# A helical minibinder against an HPr domain, one side chain at a time

The surface this binder covers lies on an HPr domain-containing protein from Robinsoniella. It takes in a largely hydrophobic patch formed by two helices, an acidic stretch along one of them, and the exposed edge of a neighboring β-sheet.

Target sequence: MKRFTCTFSSVEDILAFVDRAEKCDYNIDVKYDHVLVDGKSIMGLVSLGIEKTVEIICYSDLAVAETLVPGAIAA

Starting binder, 86 residues: MSEKERKKARRRRIRRRIKSFLLFFGLLAGDEGAYEKYGSDYDDEYDNEYDDSPAVILLDRIIKKADKIFAIILRKHPNLFKKFIQ

The two are predicted to dock like this:
Amino acid sequence: MKRFTCTFSSVEDILAFVDRAEKCDYNIDVKYDHVLVDGKSIMGLVSLGIEKTVEIICYSDLAVAETLVPGAIAA
Amino acid sequence: MSEKERKKARRRRIRRRIKSFLLFFGLLAGDEGAYEKYGSDYDDEYDNEYDDSPAVILLDRIIKKADKIFAIILRKHPNLFKKFIQ
Repeated sequence: MKRFTCTFSSVEDILAFVDRAEKCDYNIDVKYDHVLVDGKSIMGLVSLGIEKTVEIICYSDLAVAETLVPGAIAA
Repeated sequence: MSEKERKKARRRRIRRRIKSFLLFFGLLAGDEGAYEKYGSDYDDEYDNEYDDSPAVILLDRIIKKADKIFAIILRKHPNLFKKFIQ
């Protein structure tokens, strides 16, 4: 299990994240506060909103943040 | 991973996806309790063998299609859900 944080700045960021998440063979959850949604679901991620720091939970020890959020480390 | 653990993981994934769908439409309907009802992580370890019944699997397939249709609509009309984007 790998965890990292990110912030979705726009709906386009959410759409791109879901496109990448759907290609992953492992499960992904996204958590904000006490709310947990399916990381492969656009409806779930929109329900969390944008401009919030969320935790990405990847159910694989081989998961890498750059797969889901290119440039996550380039801040 | 044992078959028992794989079945549990599959049921958990299906449950998460259904709850994410219910959260979205609960919020759309103005249900202020939707986050607690459908988004809470306090029942994350709960395992219910009916979470992968034939009826639930059909519902999960329908939800997957609805999510993909929503993504298409949102790409064409990104301002449609400004009230959900804070």

The binder's first helix lies across the target's D38, M43 and S47, its second helix and the following loop run along the sheet edge, and its third helix crosses the target's L15 and I42. All structures and binding effects here are computed, and none has been measured. Each mutant is made from the running best, initially the starting binder, and compared with it.

## Mutant 1: position 24

The change is F to R at position 24, in the first helix, where the ring rests on the target's M43. Predicted affinity decreases sharply. The model cannot place this mutant on the target with confidence, so its contacts are uncertain. A charged group is probably a poor substitute for a ring beside methionine.

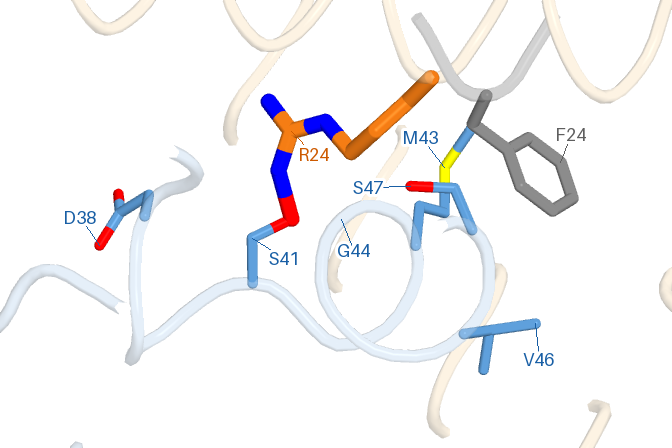
F to R at position 24, with the old side chain gray, the new one orange, and target residues including M43, V46 and S47 blue. These views use one predicted model apiece and draw its polar contacts as dashes; only those that persist from model to model count as bonds in the text.

## Mutant 2: position 85

Near the binder's C terminus, I85 contacts the target's V11 and I50. With I to F at position 85, predicted affinity is essentially unchanged. The ring only grazes the target's V46 and S47. The binder's F81 picks up the target's V11 and V46 while its F84 lets go of V46, so the tail seems to trade one hydrophobic arrangement for another.

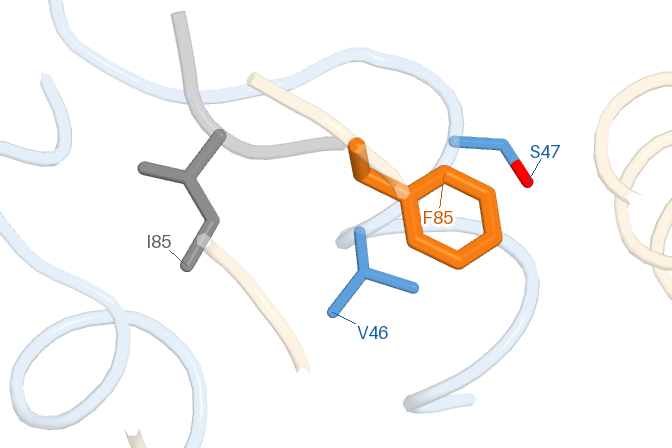
I to F at position 85 near the target's V46 and S47, with the old binder laid onto the new pose.

## Mutant 3: position 39

Next is G to H at position 39, in the second helix, where glycine makes a backbone hydrogen bond with the target's L36. The calculation has no preference. Histidine leans on the target's H34, but that hydrogen bond goes, as does the backbone bond between the binder's D41 and the target's H34. Gain and loss may cancel.

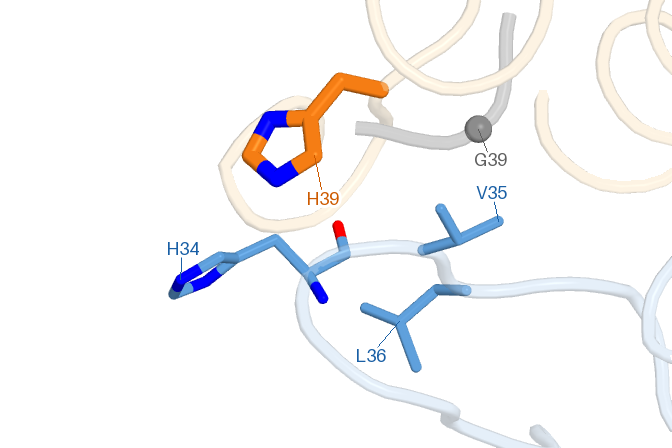
G to H at position 39, beside the target's H34, V35 and L36.

## Mutant 4: position 71

In the third helix, A71 hardly reaches the target's L15 and I42. Changing A to S at position 71 is predicted to be harmless. Serine settles against the target's I42, but is presumably too short to add much.

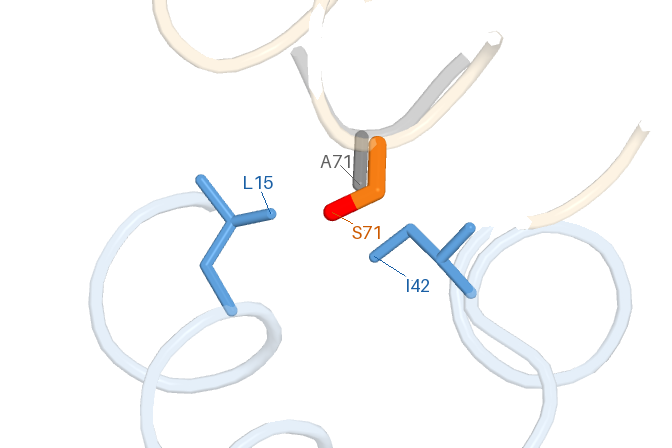
A to S at position 71, with the target's L15 and I42.

## Mutant 5: position 71

The same alanine, just short of the target's L15 and I42, now undergoes A to K at position 71. This mutant is expected to be a stronger binder and becomes the running best. Lysine lies against the target's L15 and I42 and forms salt bridges with its D19 and E22. The likely advantage is that its hydrocarbon stem covers the hydrophobic residues while its amine reaches the acids, a combination neither alanine nor serine offers.

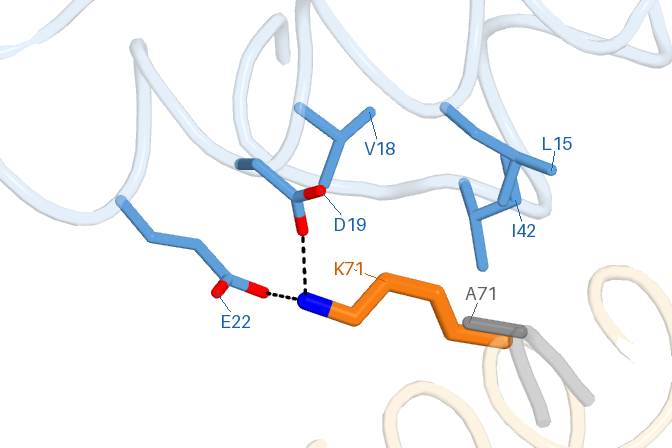
A to K at position 71, among the target's L15, V18, D19, E22 and I42.

## Mutant 6: position 74

One turn along, L74 sits against the target's V11 and I42. With L to W at position 74, the design comes out behind in the prediction. Tryptophan touches the target's I42 and V46 but leaves V11. The binder's F70 and K71 both lose the target's I42, and K71 also loses L15, suggesting that the bulky ring displaces its neighbors.

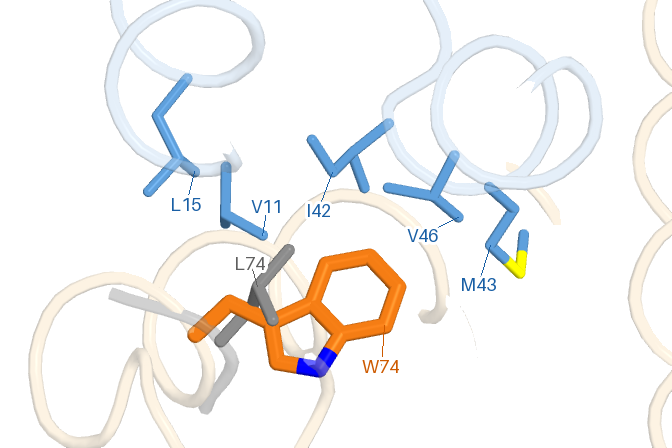
L to W at position 74, with the target's V11, L15, I42, M43 and V46.

## Mutant 7: position 67

The binder's D67 hydrogen bonds to the target's S41 and to the backbone of I42 and M43, at the start of a target helix. D to N at position 67 leaves predicted affinity about where it was. Asparagine keeps those bonds and nestles against the target's I42 and M43. Hydrogen bonding seems to matter more here than charge.

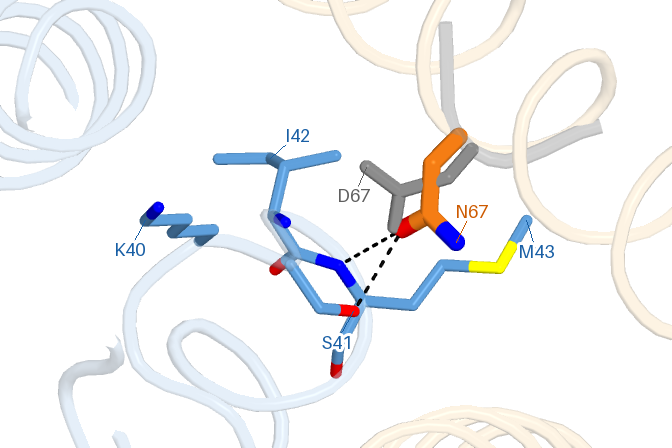
D to N at position 67, next to the target's K40, S41, I42 and M43.

## Mutant 8: position 24

F to R at position 24 returns, now in the K71 background, where the ring contacts the target's M43 and V46. It is strongly disfavored by the calculation. Arginine abandons both residues for the target's S47. The binder's R12 also loses the target's D29 and Y59, and its S20 loses the backbone of D38. Removing this hydrophobic contact appears to unsettle much of the first helix.

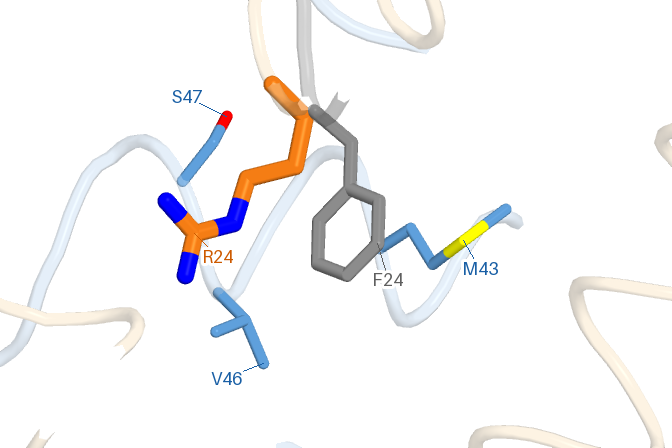
F to R at position 24, with the target's M43, V46 and S47.

## Mutant 9: position 44

The binder's loop residue D44 lies close to a like charge, the target's D29. D to E at position 44 makes no real difference to the prediction. Glutamate stays near that same acid, so any repulsion presumably remains.

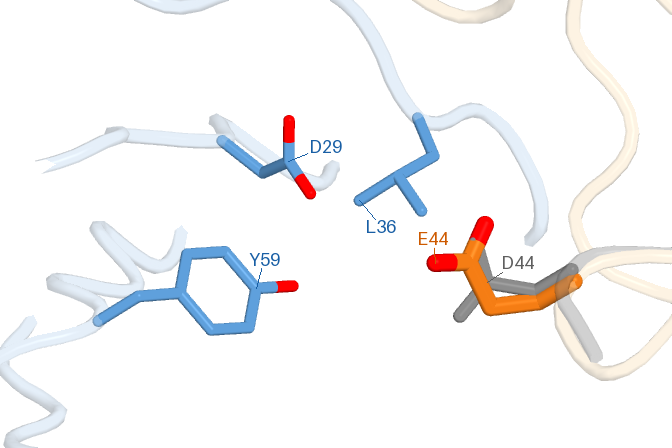
D to E at position 44, near the target's D29, L36 and Y59.

## Mutant 10: position 20

In the first helix, S20 hydrogen bonds to the backbone of the target's D38. The mutant with S to N at position 20 comes out level in the prediction. Asparagine keeps that bond, adds one to the backbone of the target's L36, and contacts V37 and G44. The extra contacts bring no evident benefit, perhaps because burying an amide has its own cost.

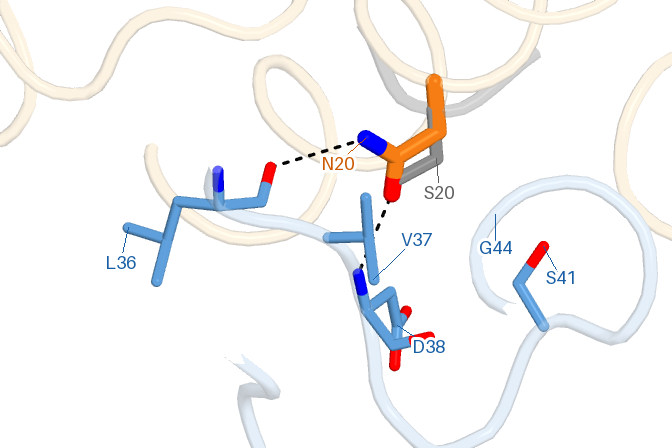
S to N at position 20, with the target's L36, V37, D38, S41 and G44.

## Mutant 11: position 36

The binder's E36, in the second helix, has no consistent contact with the target. E to Q at position 36 is predicted to be neutral. Glutamine finds no lasting partner either, which probably explains why the charge hardly matters.

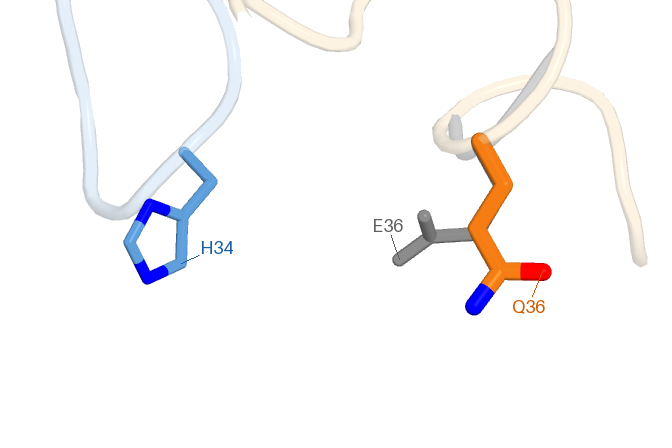
E to Q at position 36, with the target's H34.

## Mutant 12: position 17

Here the change is R to N at position 17, a first-helix residue that only brushes the target's D38 in the running best. Predicted affinity holds steady. Asparagine is just as distant, while the binder's R13 gains salt bridges with the target's D29 and D38 and may make up for the missing charge.

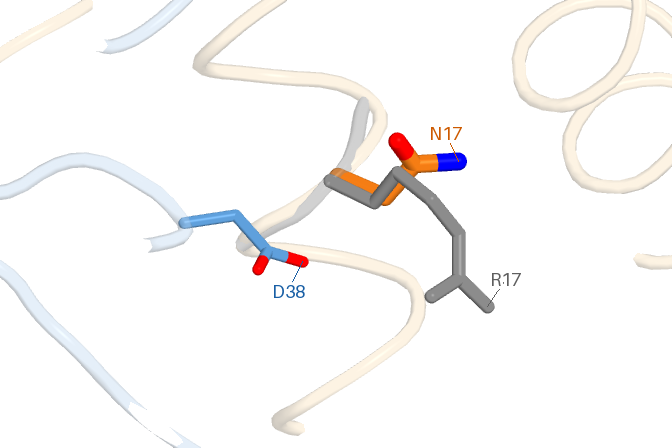
R to N at position 17, near the target's D38.

## Mutant 13: position 24

F to L at position 24 replaces the ring that contacts the target's M43 and V46. The result is expected to be a weaker binder, though the drop is smaller than with arginine. Leucine keeps the target's M43 but misses V46. Hydrophobicity alone seems insufficient, and the site probably needs the ring's breadth too.

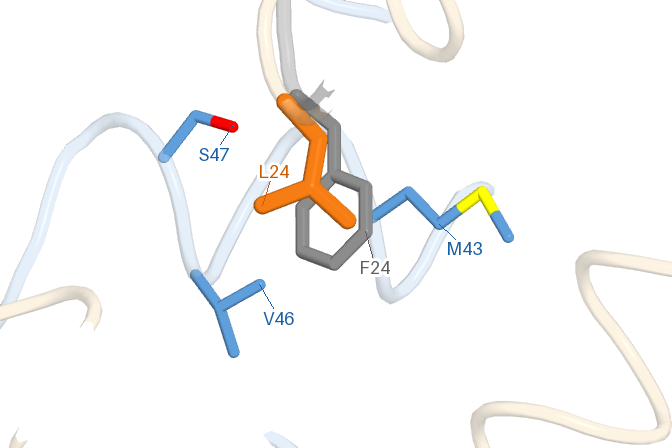
F to L at position 24, with the target's M43, V46 and S47.

## Mutant 14: position 66

In the third helix, A66 makes only glancing contact with the target's M43. A to E at position 66 is predicted to be helpful, and this mutant, which retains K71, becomes the running best. Glutamate is no more engaged with the target than alanine was. Farther away, the binder's R13 gains a salt bridge with the target's D38 and a hydrogen bond to the backbone of I28. Both also appear in neutral mutants, so the contacts do not explain the gain.

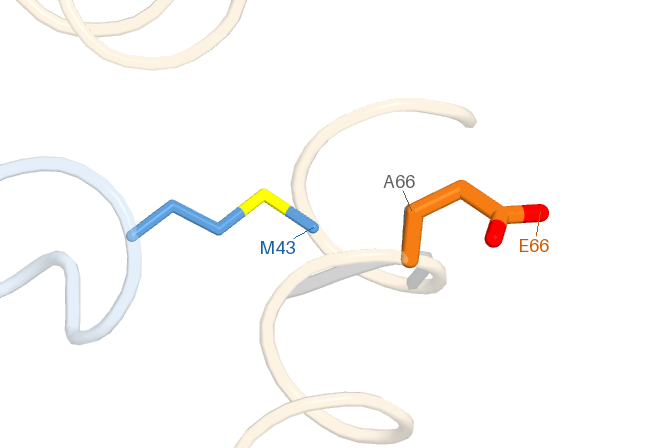
A to E at position 66, beside the target's M43.

## Mutant 15: position 70

The binder's F70, also in the third helix, covers the target's I42 and M43. With F to G at position 70, predicted affinity decreases. Glycine scarcely touches the target's I42 and loses M43. The change probably leaves a hydrophobic gap, and glycine may also loosen the helix.

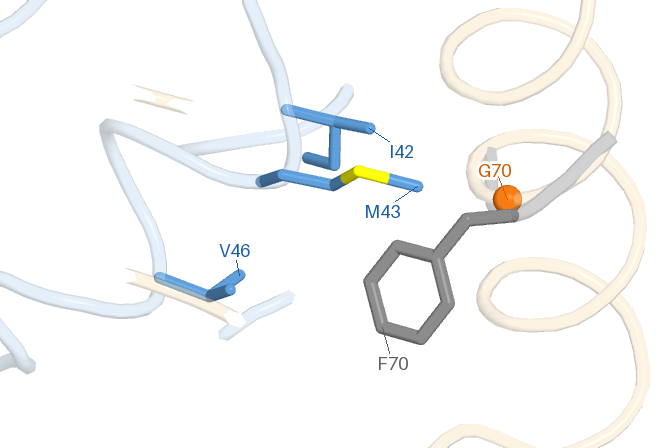
F to G at position 70, with the target's I42, M43 and V46.

## Mutant 16: position 20

S to N at position 20 is now made with E66 present, again replacing a serine bonded to the backbone of the target's D38. The calculation neither favors nor disfavors it. Asparagine makes the same contacts as before, but the binder's R16 loses its bond to the backbone of the target's L36, and its F21 loses M43. This looks like an exchange of contacts with no net gain.

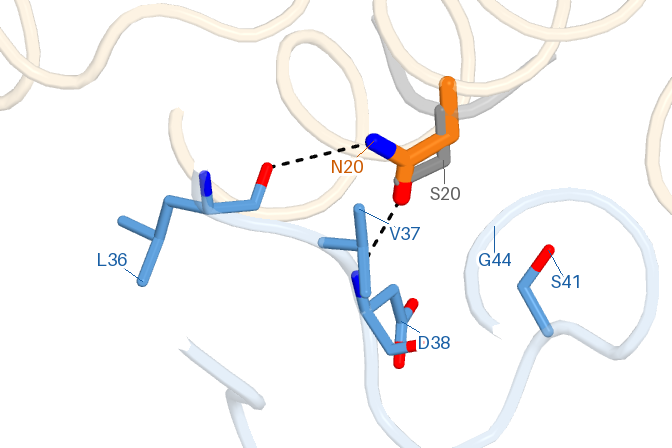
S to N at position 20, among the target's L36, V37, D38, S41 and G44.

## Mutant 17: position 84

In the running best, F84 in the fourth helix has no stable hold on the target. After F to I at position 84, the design is expected to bind about equally well. Isoleucine reaches the target's V46, and the binder's I85 makes a backbone hydrogen bond with the target's I50. As in mutant 2, the tail seems to have several comparable ways to sit.

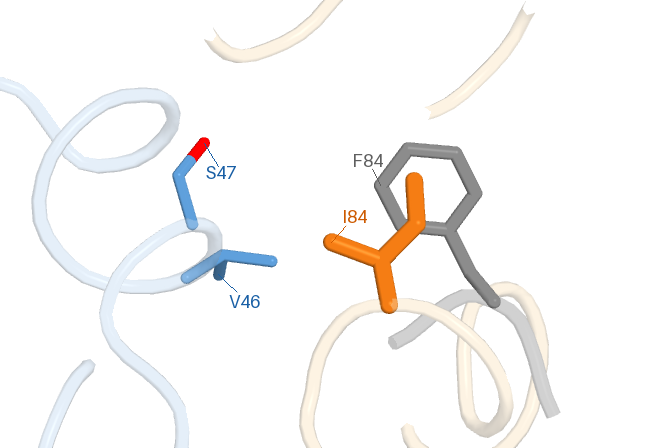
F to I at position 84, near the target's V46 and S47.

## Mutant 18: position 70

F to A at position 70 removes the ring lying over the target's I42 and M43. This is predicted to be harmful. Alanine still touches the target's M43 but not I42. Since alanine suits a helix well, the missing ring is the likelier cause of the loss with both glycine and alanine.

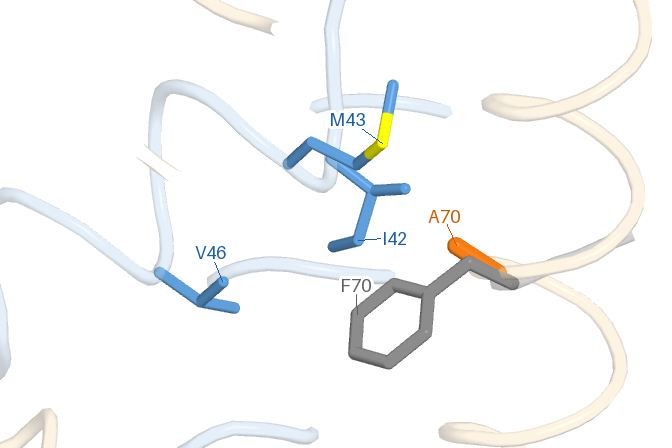
F to A at position 70, with the target's I42, M43 and V46.

## Mutant 19: position 78

The binder's P78, in the fourth helix, rests against the target's V11. With P to R at position 78, predicted affinity stays much the same. Arginine gives up V11 and forms a salt bridge with the target's E12. An ion pair at the rim, where water competes, may be worth no more than the contact it replaces.

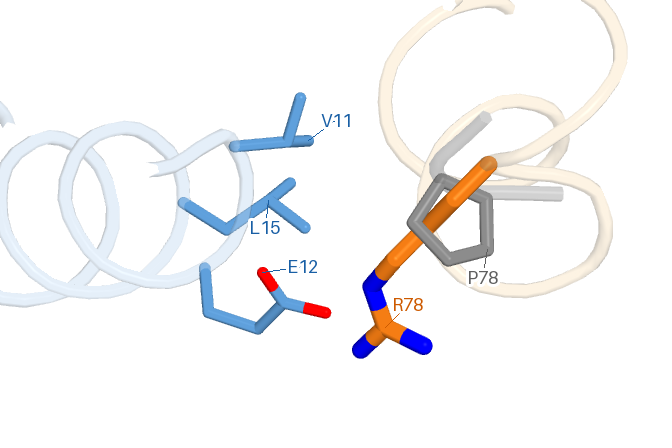
P to R at position 78, with the target's V11, E12 and L15.

## The resulting design

The best design overall is mutant 14, which carries A to K at position 71 and A to E at position 66. It comes out far ahead of the starting binder in the prediction, and its interface is modelled with confidence.

Final sequence: MSEKERKKARRRRIRRRIKSFLLFFGLLAGDEGAYEKYGSDYDDEYDNEYDDSPAVILLDRIIKKEDKIFKIILRKHPNLFKKFIQ

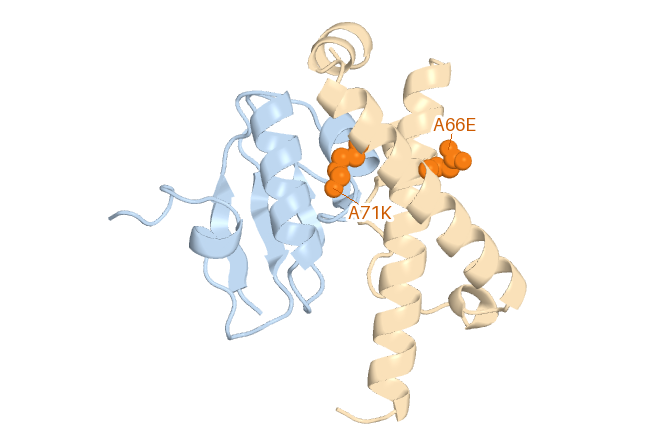
The final complex, with the target pale blue, the binder pale orange, and the changed side chains, E66 and K71, as orange spheres.

## What this target wants from a binder

The predictions favor broad hydrophobic side chains over the target's I42, M43 and V46. Phenylalanine is preferred at binder positions 24 and 70, while at 74 leucine does better than tryptophan. Where the target's L15 and I42 meet its acidic D19 and E22, the calculation favors a long, positively charged side chain, supplied by lysine at binder position 71. Glutamate at 66 is also favored, for reasons that remain unclear.

Polar contacts surround this core. Binder position 67 takes aspartate or asparagine to hydrogen bond with the target's S41 and the adjoining backbone, and position 20 takes serine or asparagine for the backbone of the target's D38. The binder's R12, R13, R16 and D41 engage the target's sheet and nearby loops in the model, though no mutant tests them directly. The changes tried at binder positions 17, 36, 39, 44, 78, 84 and 85 make little predicted difference, even when they add contacts.

The calculation argues against shrinking the ring at 24 or 70, against crowding position 74, and most strongly against putting a charged residue such as arginine at 24.